# Exploring a nanobody interface with a barnacle sulfur carrier

The target is the molybdopterin synthase sulfur carrier subunit of Amphibalanus amphitrite: MPAAADVTLLLFAKARELVGSPQVSVSVPTECSGAELRELLVQTYPQLATLQGTFILAVNQRYLEADESVTIRRGDEVAVIPPISGADPNRDLGRSGHRSRAADAAVDP

The starting binder is a nanobody: QVQLVESGGGLVQAEGSLRLSCLVSGDIPSAYLLGWYRQAPGKQREFVARITASGDTTYADSVRGRFTISKDNSKKTLYLQMGSLQPEDTAVYYCRLLSAASYWGQGTQVTVSS

The predicted pose of the binder on its target:
């Protein structure tokens, strides 16, 4: 049975500028991976395409990894956090073997 | 609402090939991911491959180079071409459409004999 959750999408820095709001209400799947959520959000808000691959997602103030599965509930907050000044957010996570190259090749639901 | 119906599963010998199909019907949203997942006996369901609405593909490491995901928008059909099959590919294969909601097919059994 399909399920969706209405959440608050919090948009920071460049993401806020591109979408034109600090937050919007959006329906997202209740179960997905970080990579799936990222891809869905960019399809929903095409303005974010220039940041695709560089912004970090957080759900309720916890960073969400690309290969991590998450359960999202109604009323949750999903944050779109772009890097500061060209920093690659995935680079800080490369030590666990999942970062820039692993994220593209080993995306998990 | 969306409905997904898989077909094409069966019994095949190692090194063989199968092509799975998934017919997608109903009100398909403009933003979605279509994908294949599999569940072997005693294991958790795992990601195999997915394709975006625009056609970008992603594969699990275990199948990269052996499996090819594709879709035909005019037929509303998702495909998984599976080559060089091994016994460890034995599983129930599920089609999934992910959008604001998640939809799953009922699955099709793939059995690879040694």
């Amino acid at each position: 049975m399909p399920a969706a959750a209405d959440v608050t999408l919090l948009l920071f820095a460049k993401a806020r500028e591109l979408v034109g709001s600090p937050q919007v209400s959006v329906s997202v799947p209740t179960e997905c991976s970080g990579a799936e959520l990222r891809e869905l959000l960019v399809q929903t808000y095409p303005q974010l395409a220039t940041l695709q691959g560089t912004f970090i997602l957080a759900v309720n103030q916890r960073y969400l990894e690309a290969d991590e599965s998450v359960t999202i509930r109604r009323g949750d907050e999903v944050a779109v956090i772009p890097p500061i000044s060209g920093a690659d957010p995935n680079r800080d996570l490369g030590r666990s073997g999942h970062r820039s190259r692993a994220a593209d090749a080993a995306v998990d639901p | 609402q969306v409905q997904l119906v898989e077909s094409g599963g069966g019994l095949v010998q190692a090194e063989g090939s199968l092509r799975l199909s998934c017919l997608v019907s109903g009100d398909i949203p403009s933003a979605y991911l279509l994908g294949w997942y599999r569940q072997a006996p005693g294991k958790q369901r795992e990601f195999v491959a997915r394709i975006t609405a625009s056609g970008d593909t992603t594969y699990a490491d275990s199948v990269r180079g052996r499996f090819t995901i594709s879709k035909d928008n005019s037929k509303k059909t998702l495909y998984l071409q599976m080559g060089s099959l091994q016994p460890e590919d034995t599983a129930v294969y599920y089609c999934r459409l992910l959008s604001a909601a998640s939809y799953w097919g009922q699955g099709t059994q793939v059995t690879v004999s040694s």

The site combines a target helix bearing Glu36, Glu39, Leu40 and Gln43, a strand region including Pro29 and Glu31, and the target's N-terminus. From here on, target residues are marked as such, and all others are the binder's. Numbering runs sequentially along each chain, without an antibody scheme.

Every structure and binding verdict here comes from a computer model of the interface, not from measurement. Each round modifies the baseline, the best design so far.

## Round 1

Thr52 in CDR2 grazes target Glu39 and Gln43, while Ser102 in CDR3 brushes target Pro2 and Ala3. What is the call on p.Thr52Ser/p.Ser102Asp: keep, cut or indifferent?

Indifferent; predicted binding is about flat, and the baseline stays. Ser52 grazes only target Gln43, and Asp102 skims target Ala3 and Glu31. Tyr103 stops resting against target Pro2. Trading such peripheral contacts apparently matters little.

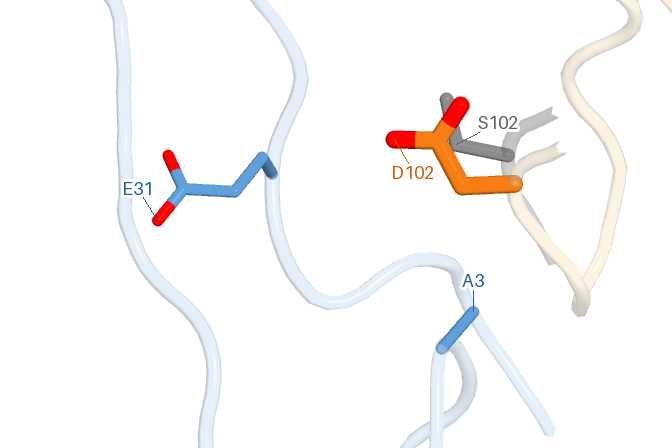
Replacement p.Ser102Asp with target Ala3 and Glu31; close-ups show old side chains in gray, new ones in orange and target residues in blue. In every panel, a dashed line is a polar contact in that particular model; a bond that most other predictions lack is treated as absent in the text.

## Round 2

Tyr32 in CDR1 makes a backbone hydrogen bond to target Gln43, and Ser99 in CDR3 brushes target Pro29 and Leu40. Is predicted binding better after p.Tyr32Glu/p.Ser99Thr, or not?

It is far worse, and the model finds no reliable binding arrangement. Added negative charge may suit this acidic site poorly, though either replacement could be responsible.

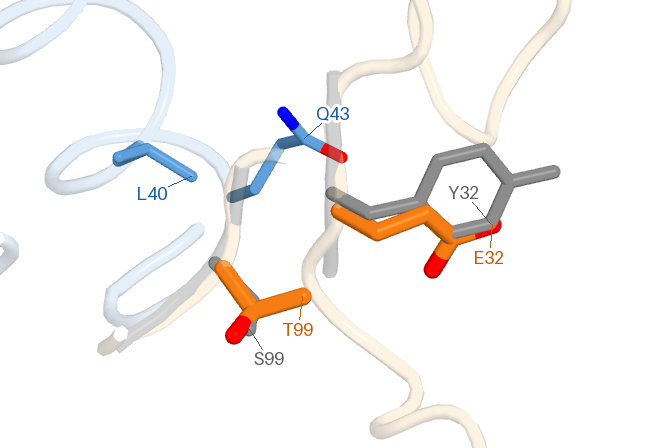
Replacements p.Tyr32Glu/p.Ser99Thr with target Leu40 and Gln43.

## Round 3

Leu33 in CDR1 nestles against target Glu36, Glu39 and Leu40, while Thr52 grazes the same helix. Would you expect p.Leu33Gly/p.Thr52Leu to improve on the baseline?

No, the prediction is a large step backward, with the binder's placement uncertain. Glycine has no side chain, so it probably leaves a gap where leucine covers target Leu40 and the glutamates' nonpolar stems.

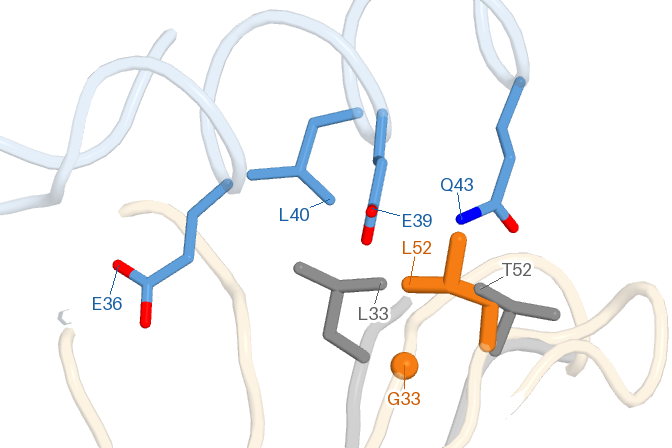
Replacements p.Leu33Gly/p.Thr52Leu, overlaid on the baseline pose, with target Glu36, Glu39, Leu40 and Gln43.

## Round 4

Arg50 in CDR2 lies against target Glu36 and forms a salt bridge with target Glu39; Ala101 in CDR3 rests on target Pro2. Should p.Arg50Gln/p.Ala101Gln be kept or cut, or does it matter?

Cut; predicted binding worsens, and no dependable pose emerges. Neutral glutamine cannot form arginine's salt bridge, a plausible cost, although extra bulk at 101 may contribute.

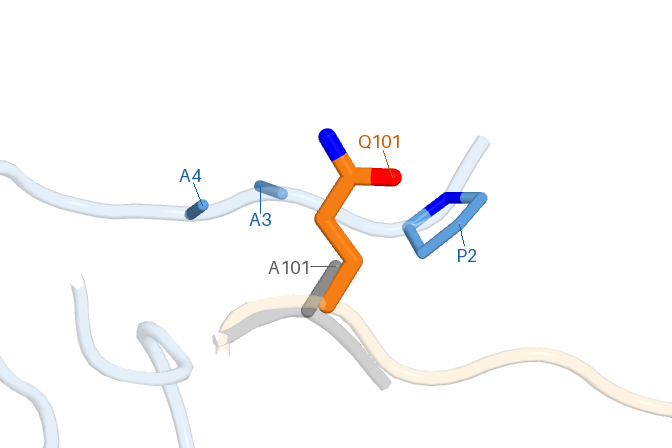
Replacement p.Ala101Gln with target Pro2, Ala3 and Ala4.

## Round 5

Leu33 covers the target helix, and Thr58 in CDR2 just reaches target Glu39. Is modelled binding better after p.Leu33Ala/p.Thr58Arg?

No, it is much worse, and the complex is poorly defined. Alanine is probably too short to fill leucine's space, and any attraction between Arg58 and the acidic helix fails to rescue the pair.

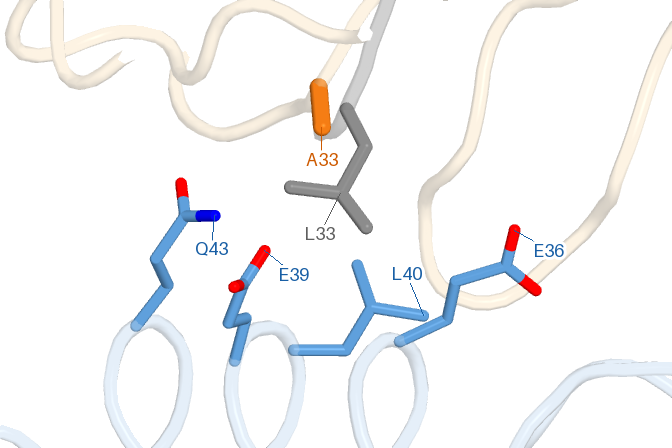
Replacement p.Leu33Ala, overlaid on the baseline pose, with target Glu36, Glu39, Leu40 and Gln43.

## Round 6

Arg50 pairs with target Glu39, which Thr52 touches lightly. Could you say whether p.Arg50Leu/p.Thr52Ile is predicted to be an improvement?

It is a large step backward, leaving no trustworthy pose. Two hydrophobic side chains would offer the target's carboxylate neither a countercharge nor a hydrogen bond, which may explain the loss.

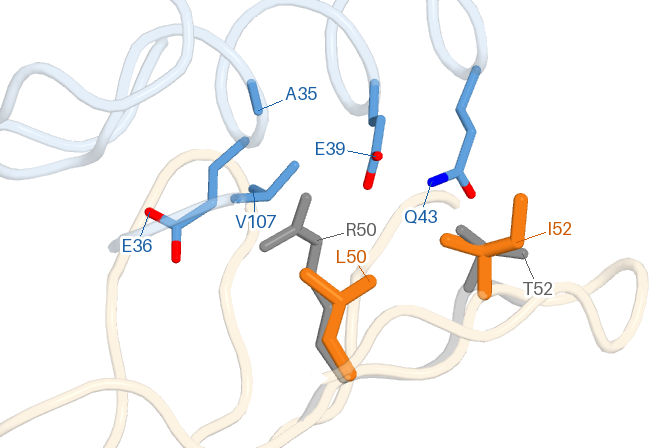
Replacements p.Arg50Leu/p.Thr52Ile, overlaid on the baseline pose, with target residues including Glu36, Glu39 and Gln43.

## Round 7

Thr52 skims target Glu39 and Gln43, while its CDR2 neighbor Ser54 has no consistent target contact. Keep, cut or indifferent for p.Thr52Asn/p.Ser54Gly?

Keep; predicted binding improves greatly, and both replacements enter the baseline. Asn52 hydrogen-bonds to target Glu39 and lies against target Gln43. Gly54 brushes that glutamine and Ala53 gains a backbone hydrogen bond to it, while Arg96 loses its bond to the backbone of target Glu31.

Asparagine's amide seems well matched to this polar patch, and glycine may let the loop settle closer. Their separate contributions are unknown.

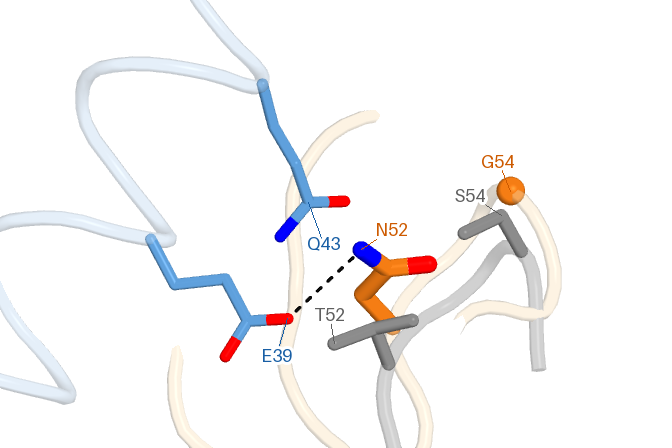
Replacements p.Thr52Asn/p.Ser54Gly with target Glu39 and Gln43.

## Round 8

Asp56 in CDR2 makes no lasting target contact, and Ser99 grazes target Val28, Pro29 and Leu40. Is predicted binding better after p.Asp56Arg/p.Ser99Arg, or not?

It is worse. Arg56 just reaches target Glu39 and Gln52, Arg99 keeps serine's faint contacts, and Arg96 regains its bond to the backbone of target Glu31. Neither new arginine forms a salt bridge, suggesting that positive charge alone is insufficient.

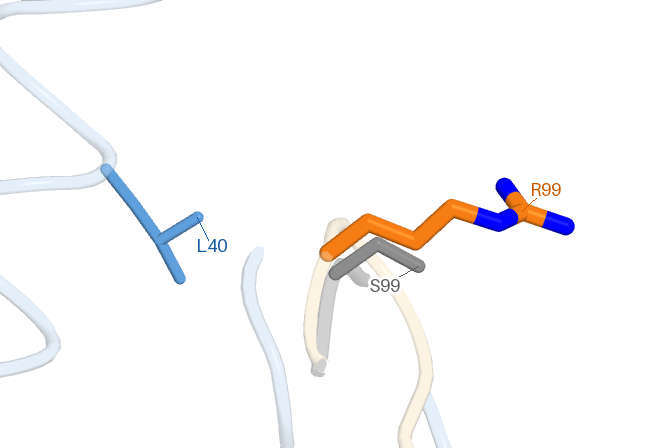
Replacement p.Ser99Arg with target Leu40.

## Round 9

Ser30 in CDR1 brushes target Gln43, and Arg96 in CDR3 forms a salt bridge with target Glu36. Would you expect p.Ser30Ala/p.Arg96Ile to improve on the baseline?

No, predicted binding falls sharply, and the model cannot place the binder reliably. Isoleucine cannot balance the glutamate's charge, which seems a likelier cause than the small change at 30.

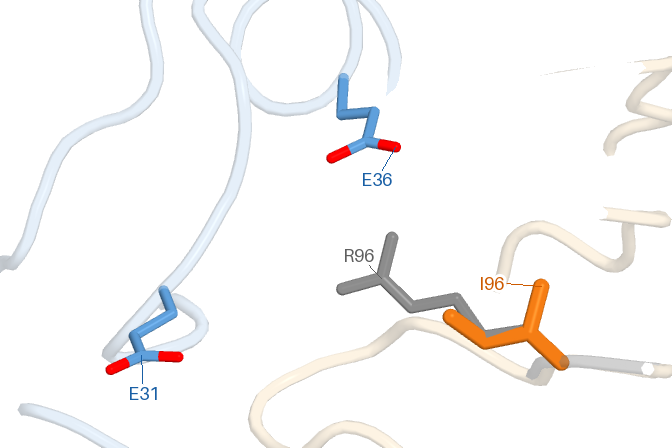
Replacement p.Arg96Ile, overlaid on the baseline pose, with target Glu31 and Glu36.

## Round 10

Tyr32 bonds through its backbone to target Gln43, and Tyr103 in CDR3 leans on target Pro2. What is your call on p.Tyr32Gly/p.Tyr103Ile?

Cut; computed binding worsens greatly, with no convincing pose. Glycine may loosen the loop that presents Leu33, although two aromatic rings disappear together and either could matter.

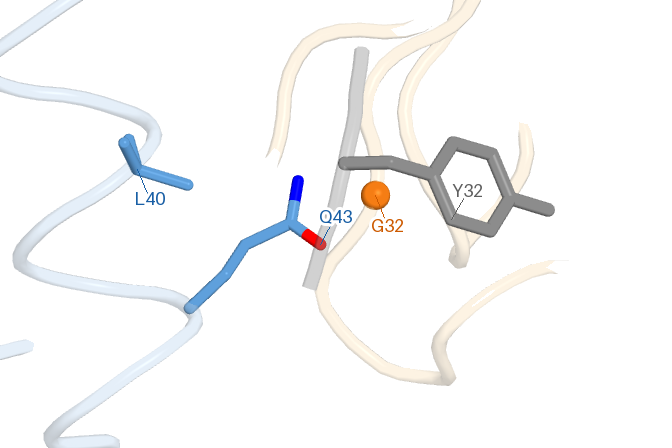
Replacement p.Tyr32Gly with target Leu40 and Gln43.

## Round 11

Ser30 grazes target Gln43, while Asn52 rests against it and hydrogen-bonds to target Glu39. Is predicted binding better after p.Ser30Pro/p.Asn52Ser?

No, it is worse. Both new residues only skim target Gln43. Arg50 gains contact with target Glu36, and Arg96 bonds to the backbone of target Glu31, but the hydrogen bond from position 52 is gone. Serine is probably too short to supply it.

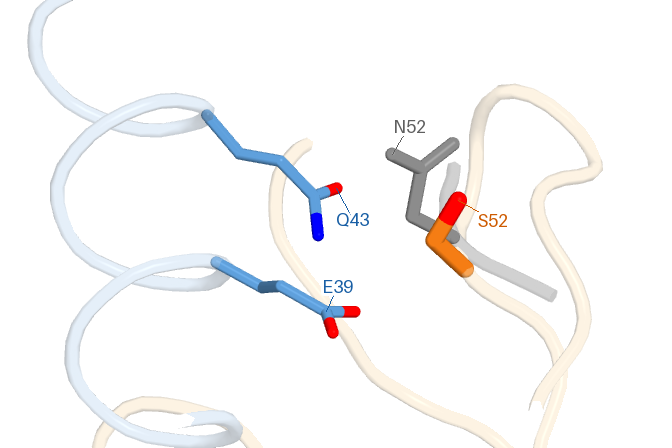
Replacement p.Asn52Ser with target Glu39 and Gln43.

## Round 12

Asn52 engages target Glu39 and Gln43, and Ser102 brushes target Pro2 and Ala3. Is p.Asn52Leu/p.Ser102Asp predicted to be an improvement?

No, a step backward. Leu52 presses against target Glu39 without a hydrogen bond, and Asp102 adds a faint touch on target Glu31. Arg50 switches its salt bridge from target Glu39 to target Glu36, while Ala53 trades its bond to target Gln43 for simple packing. Since Asp102 appears tolerated in round 1, the loss of asparagine is the likelier cause.

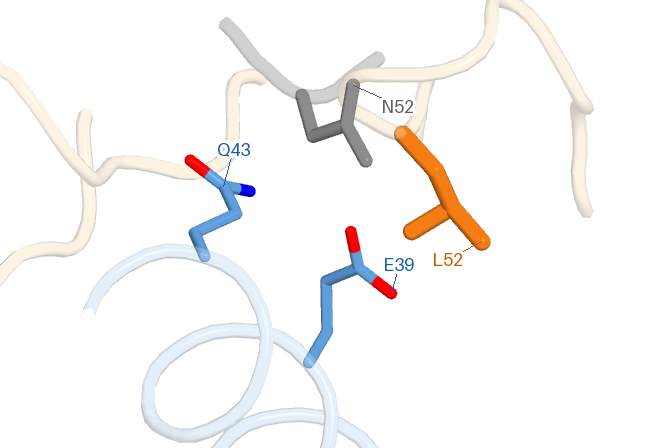
Replacement p.Asn52Leu with target Glu39 and Gln43.

## Round 13

Leu98 in CDR3 sits against target Pro29, Glu36 and Leu40, while Ser102 grazes the target's N-terminus. Keep, cut or indifferent for p.Leu98Met/p.Ser102Leu?

Indifferent; predicted binding is roughly level, and neither replacement is carried forward. Met98 retains leucine's contacts and also reaches target Cys32, while Leu102 stays marginal. Methionine seems a comparable nonpolar filler between strand and helix.

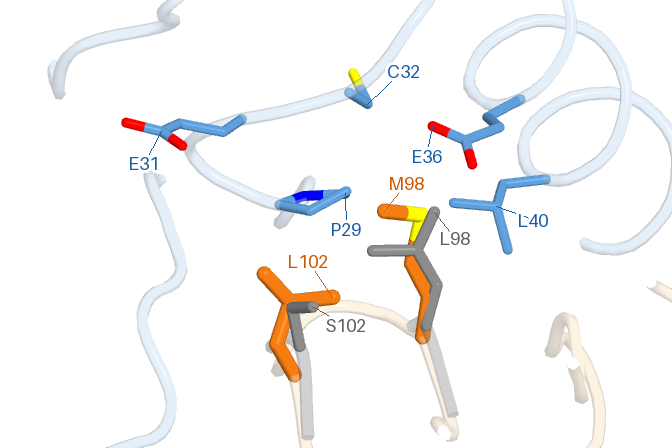
Replacements p.Leu98Met/p.Ser102Leu with target Pro29, Glu31, Cys32, Glu36 and Leu40.

## Round 14

Leu33 fits against the target helix, where Asn52 bonds to target Glu39. Is modelled binding better after p.Leu33Tyr/p.Asn52Arg, or not?

It is far worse, and the binding geometry is uncertain. Both side chains grow considerably, so crowding against the helix is a reasonable guess.

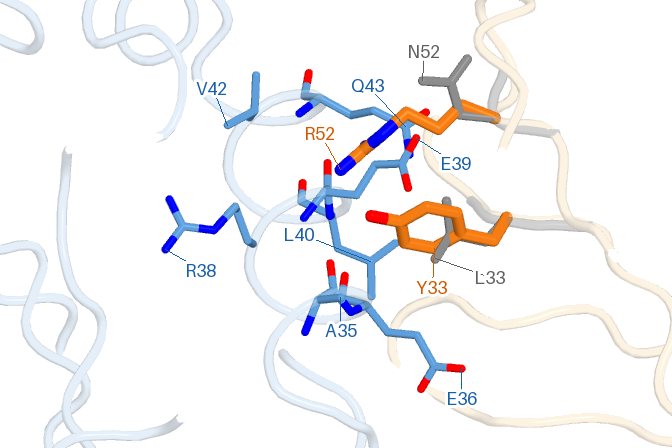
Replacements p.Leu33Tyr/p.Asn52Arg, overlaid on the baseline pose, with target residues including Glu36, Glu39, Leu40 and Gln43.

## Round 15

Tyr32's backbone bonds to target Gln43, and Leu33 meets target Glu36, Glu39 and Leu40. Would you expect p.Tyr32Met/p.Leu33Phe to improve on the baseline?

No, the model predicts a large setback and gives no reliable pose. With smaller and larger residues at 33 both faring poorly, leucine's shape may matter beyond its hydrophobicity, though each test includes another replacement.

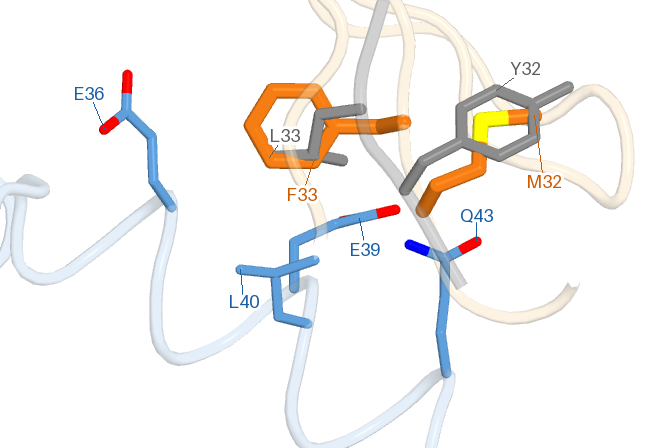
Replacements p.Tyr32Met/p.Leu33Phe with target Glu36, Glu39, Leu40 and Gln43.

## Round 16

Asn52 hydrogen-bonds to target Glu39, and Ala101 rests on target Pro2. What is the verdict on p.Asn52Glu/p.Ala101Ser?

Cut; predicted binding drops steeply, and the binder's position is unresolved. Glutamate at 52 would put a like charge opposite target Glu39 in place of a hydrogen-bond donor, making repulsion a likely cause.

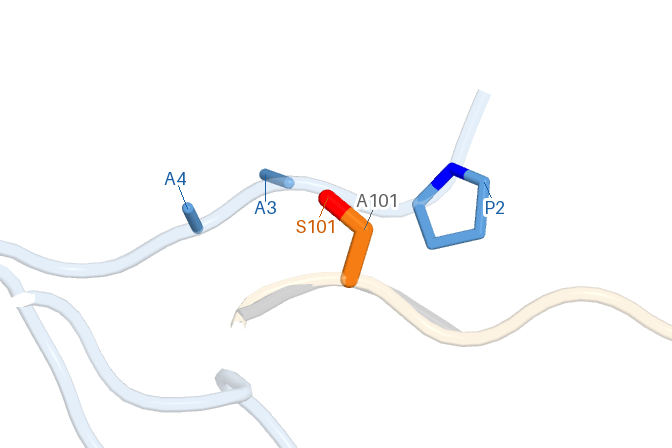
Replacement p.Ala101Ser with target Pro2, Ala3 and Ala4.

## Round 17

Tyr59 in CDR2 has no regular target contact, and Ser102 skims target Pro2 and Ala3. Is predicted binding better after p.Tyr59Ile/p.Ser102Arg?

Better, yes, and both replacements join the baseline. Arg102 lies along target Glu31, forming a salt bridge with its side chain and a hydrogen bond to its backbone. Arginine's reach and charge probably supply what aspartate and leucine lack here. Ile59 makes no steady contact, though an indirect contribution remains possible.

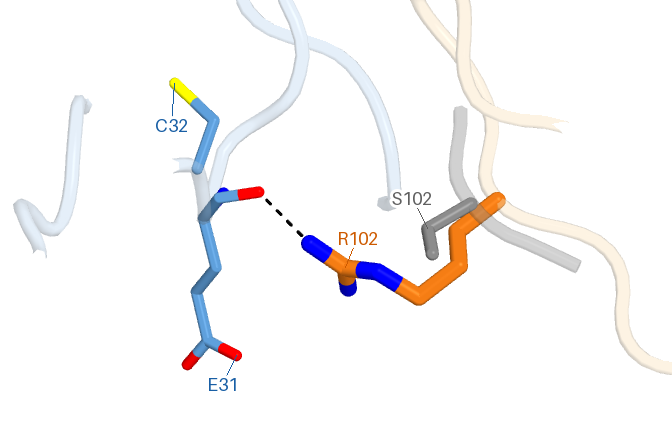
Replacement p.Ser102Arg with target Glu31 and Cys32.

## Round 18

Tyr32 has its backbone bond to target Gln43, and Ser99 brushes target Pro29 and Leu40. Could you say whether p.Tyr32Arg/p.Ser99Thr is predicted to be an improvement?

It is a large step backward, although both positions keep their contacts. Arg50 gains packing against target Glu36, and Arg102 loses its bond to the backbone of target Glu31. These shifts hardly explain so large a drop; tyrosine may support the loop's shape, or threonine may fit poorly.

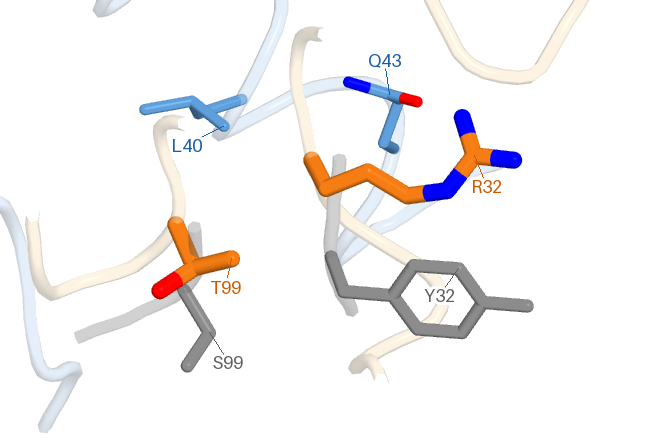
Replacements p.Tyr32Arg/p.Ser99Thr with target Leu40 and Gln43.

## Round 19

Ala101 now only grazes target Ala3, and Tyr103 has no persistent target contact. Keep, cut or indifferent for p.Ala101Glu/p.Tyr103Trp?

Keep; predicted binding improves, and both replacements enter the baseline. Glu101 lightly touches target Ala4, while Trp103 finds no steady partner. The contacts do not explain the gain.

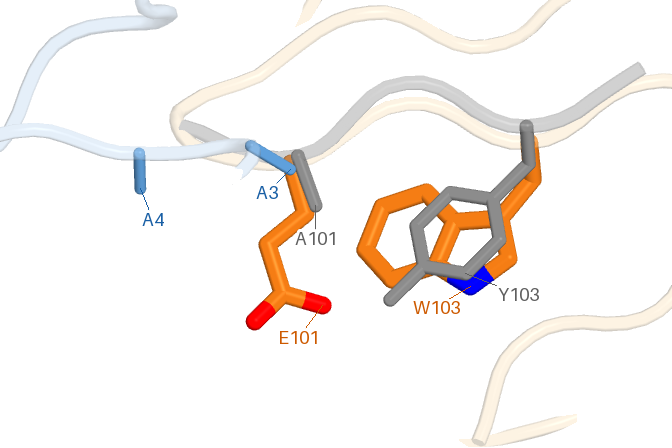
Replacements p.Ala101Glu/p.Tyr103Trp with target Ala3 and Ala4.

## Which design comes out best?

The best design carries p.Thr52Asn/p.Ser54Gly/p.Tyr59Ile/p.Ala101Glu/p.Ser102Arg/p.Tyr103Trp. Its interface is confidently modelled, and its predicted binding is far better than the starting design's.

Its sequence is: QVQLVESGGGLVQAEGSLRLSCLVSGDIPSAYLLGWYRQAPGKQREFVARINAGGDTTIADSVRGRFTISKDNSKKTLYLQMGSLQPEDTAVYYCRLLSAERWWGQGTQVTVSS

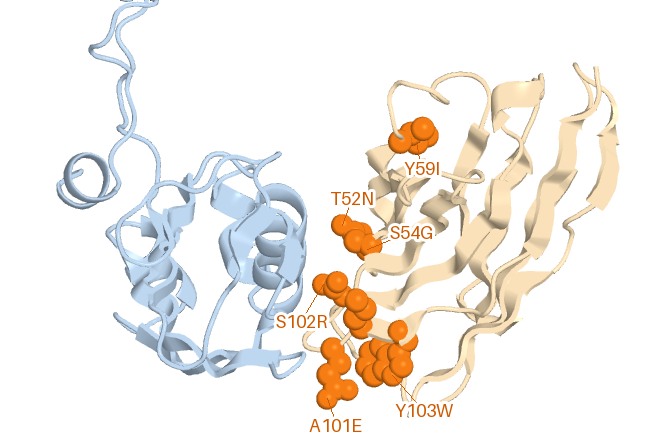
The whole final complex, with the target in pale blue, the binder in pale orange and side chains that differ from the start as orange spheres.

## What does this target want from a binder?

The predictions favor a nonpolar center ringed by well-placed polar partners. Leu33 and Leu98 cover the patch around target Leu40, with methionine apparently acceptable at 98, and Ala100 rests on target Ser27 and Val28.

Around them, Arg96 forms a salt bridge and framework Tyr37 a hydrogen bond with target Glu36, while Arg50 and Asn52 do the same for target Glu39. Arg102 bonds to the backbone of target Glu31, although its salt bridge does not persist in the final model. Target Gln43 takes backbone bonds from Tyr32 and Ala53, with Ala31 and Asn52 alongside.

Because every replacement comes paired with another, single-position preferences are inferences. The predictions favor keeping tyrosine at 32, leucine at 33, arginine at 50, 96 and 102, and asparagine at 52 together with glycine at 54. They argue against tiny or aromatic residues at 33, hydrophobic or charged residues at 52, removing the charges at 50 and 96, and adding arginines that find no acidic partner.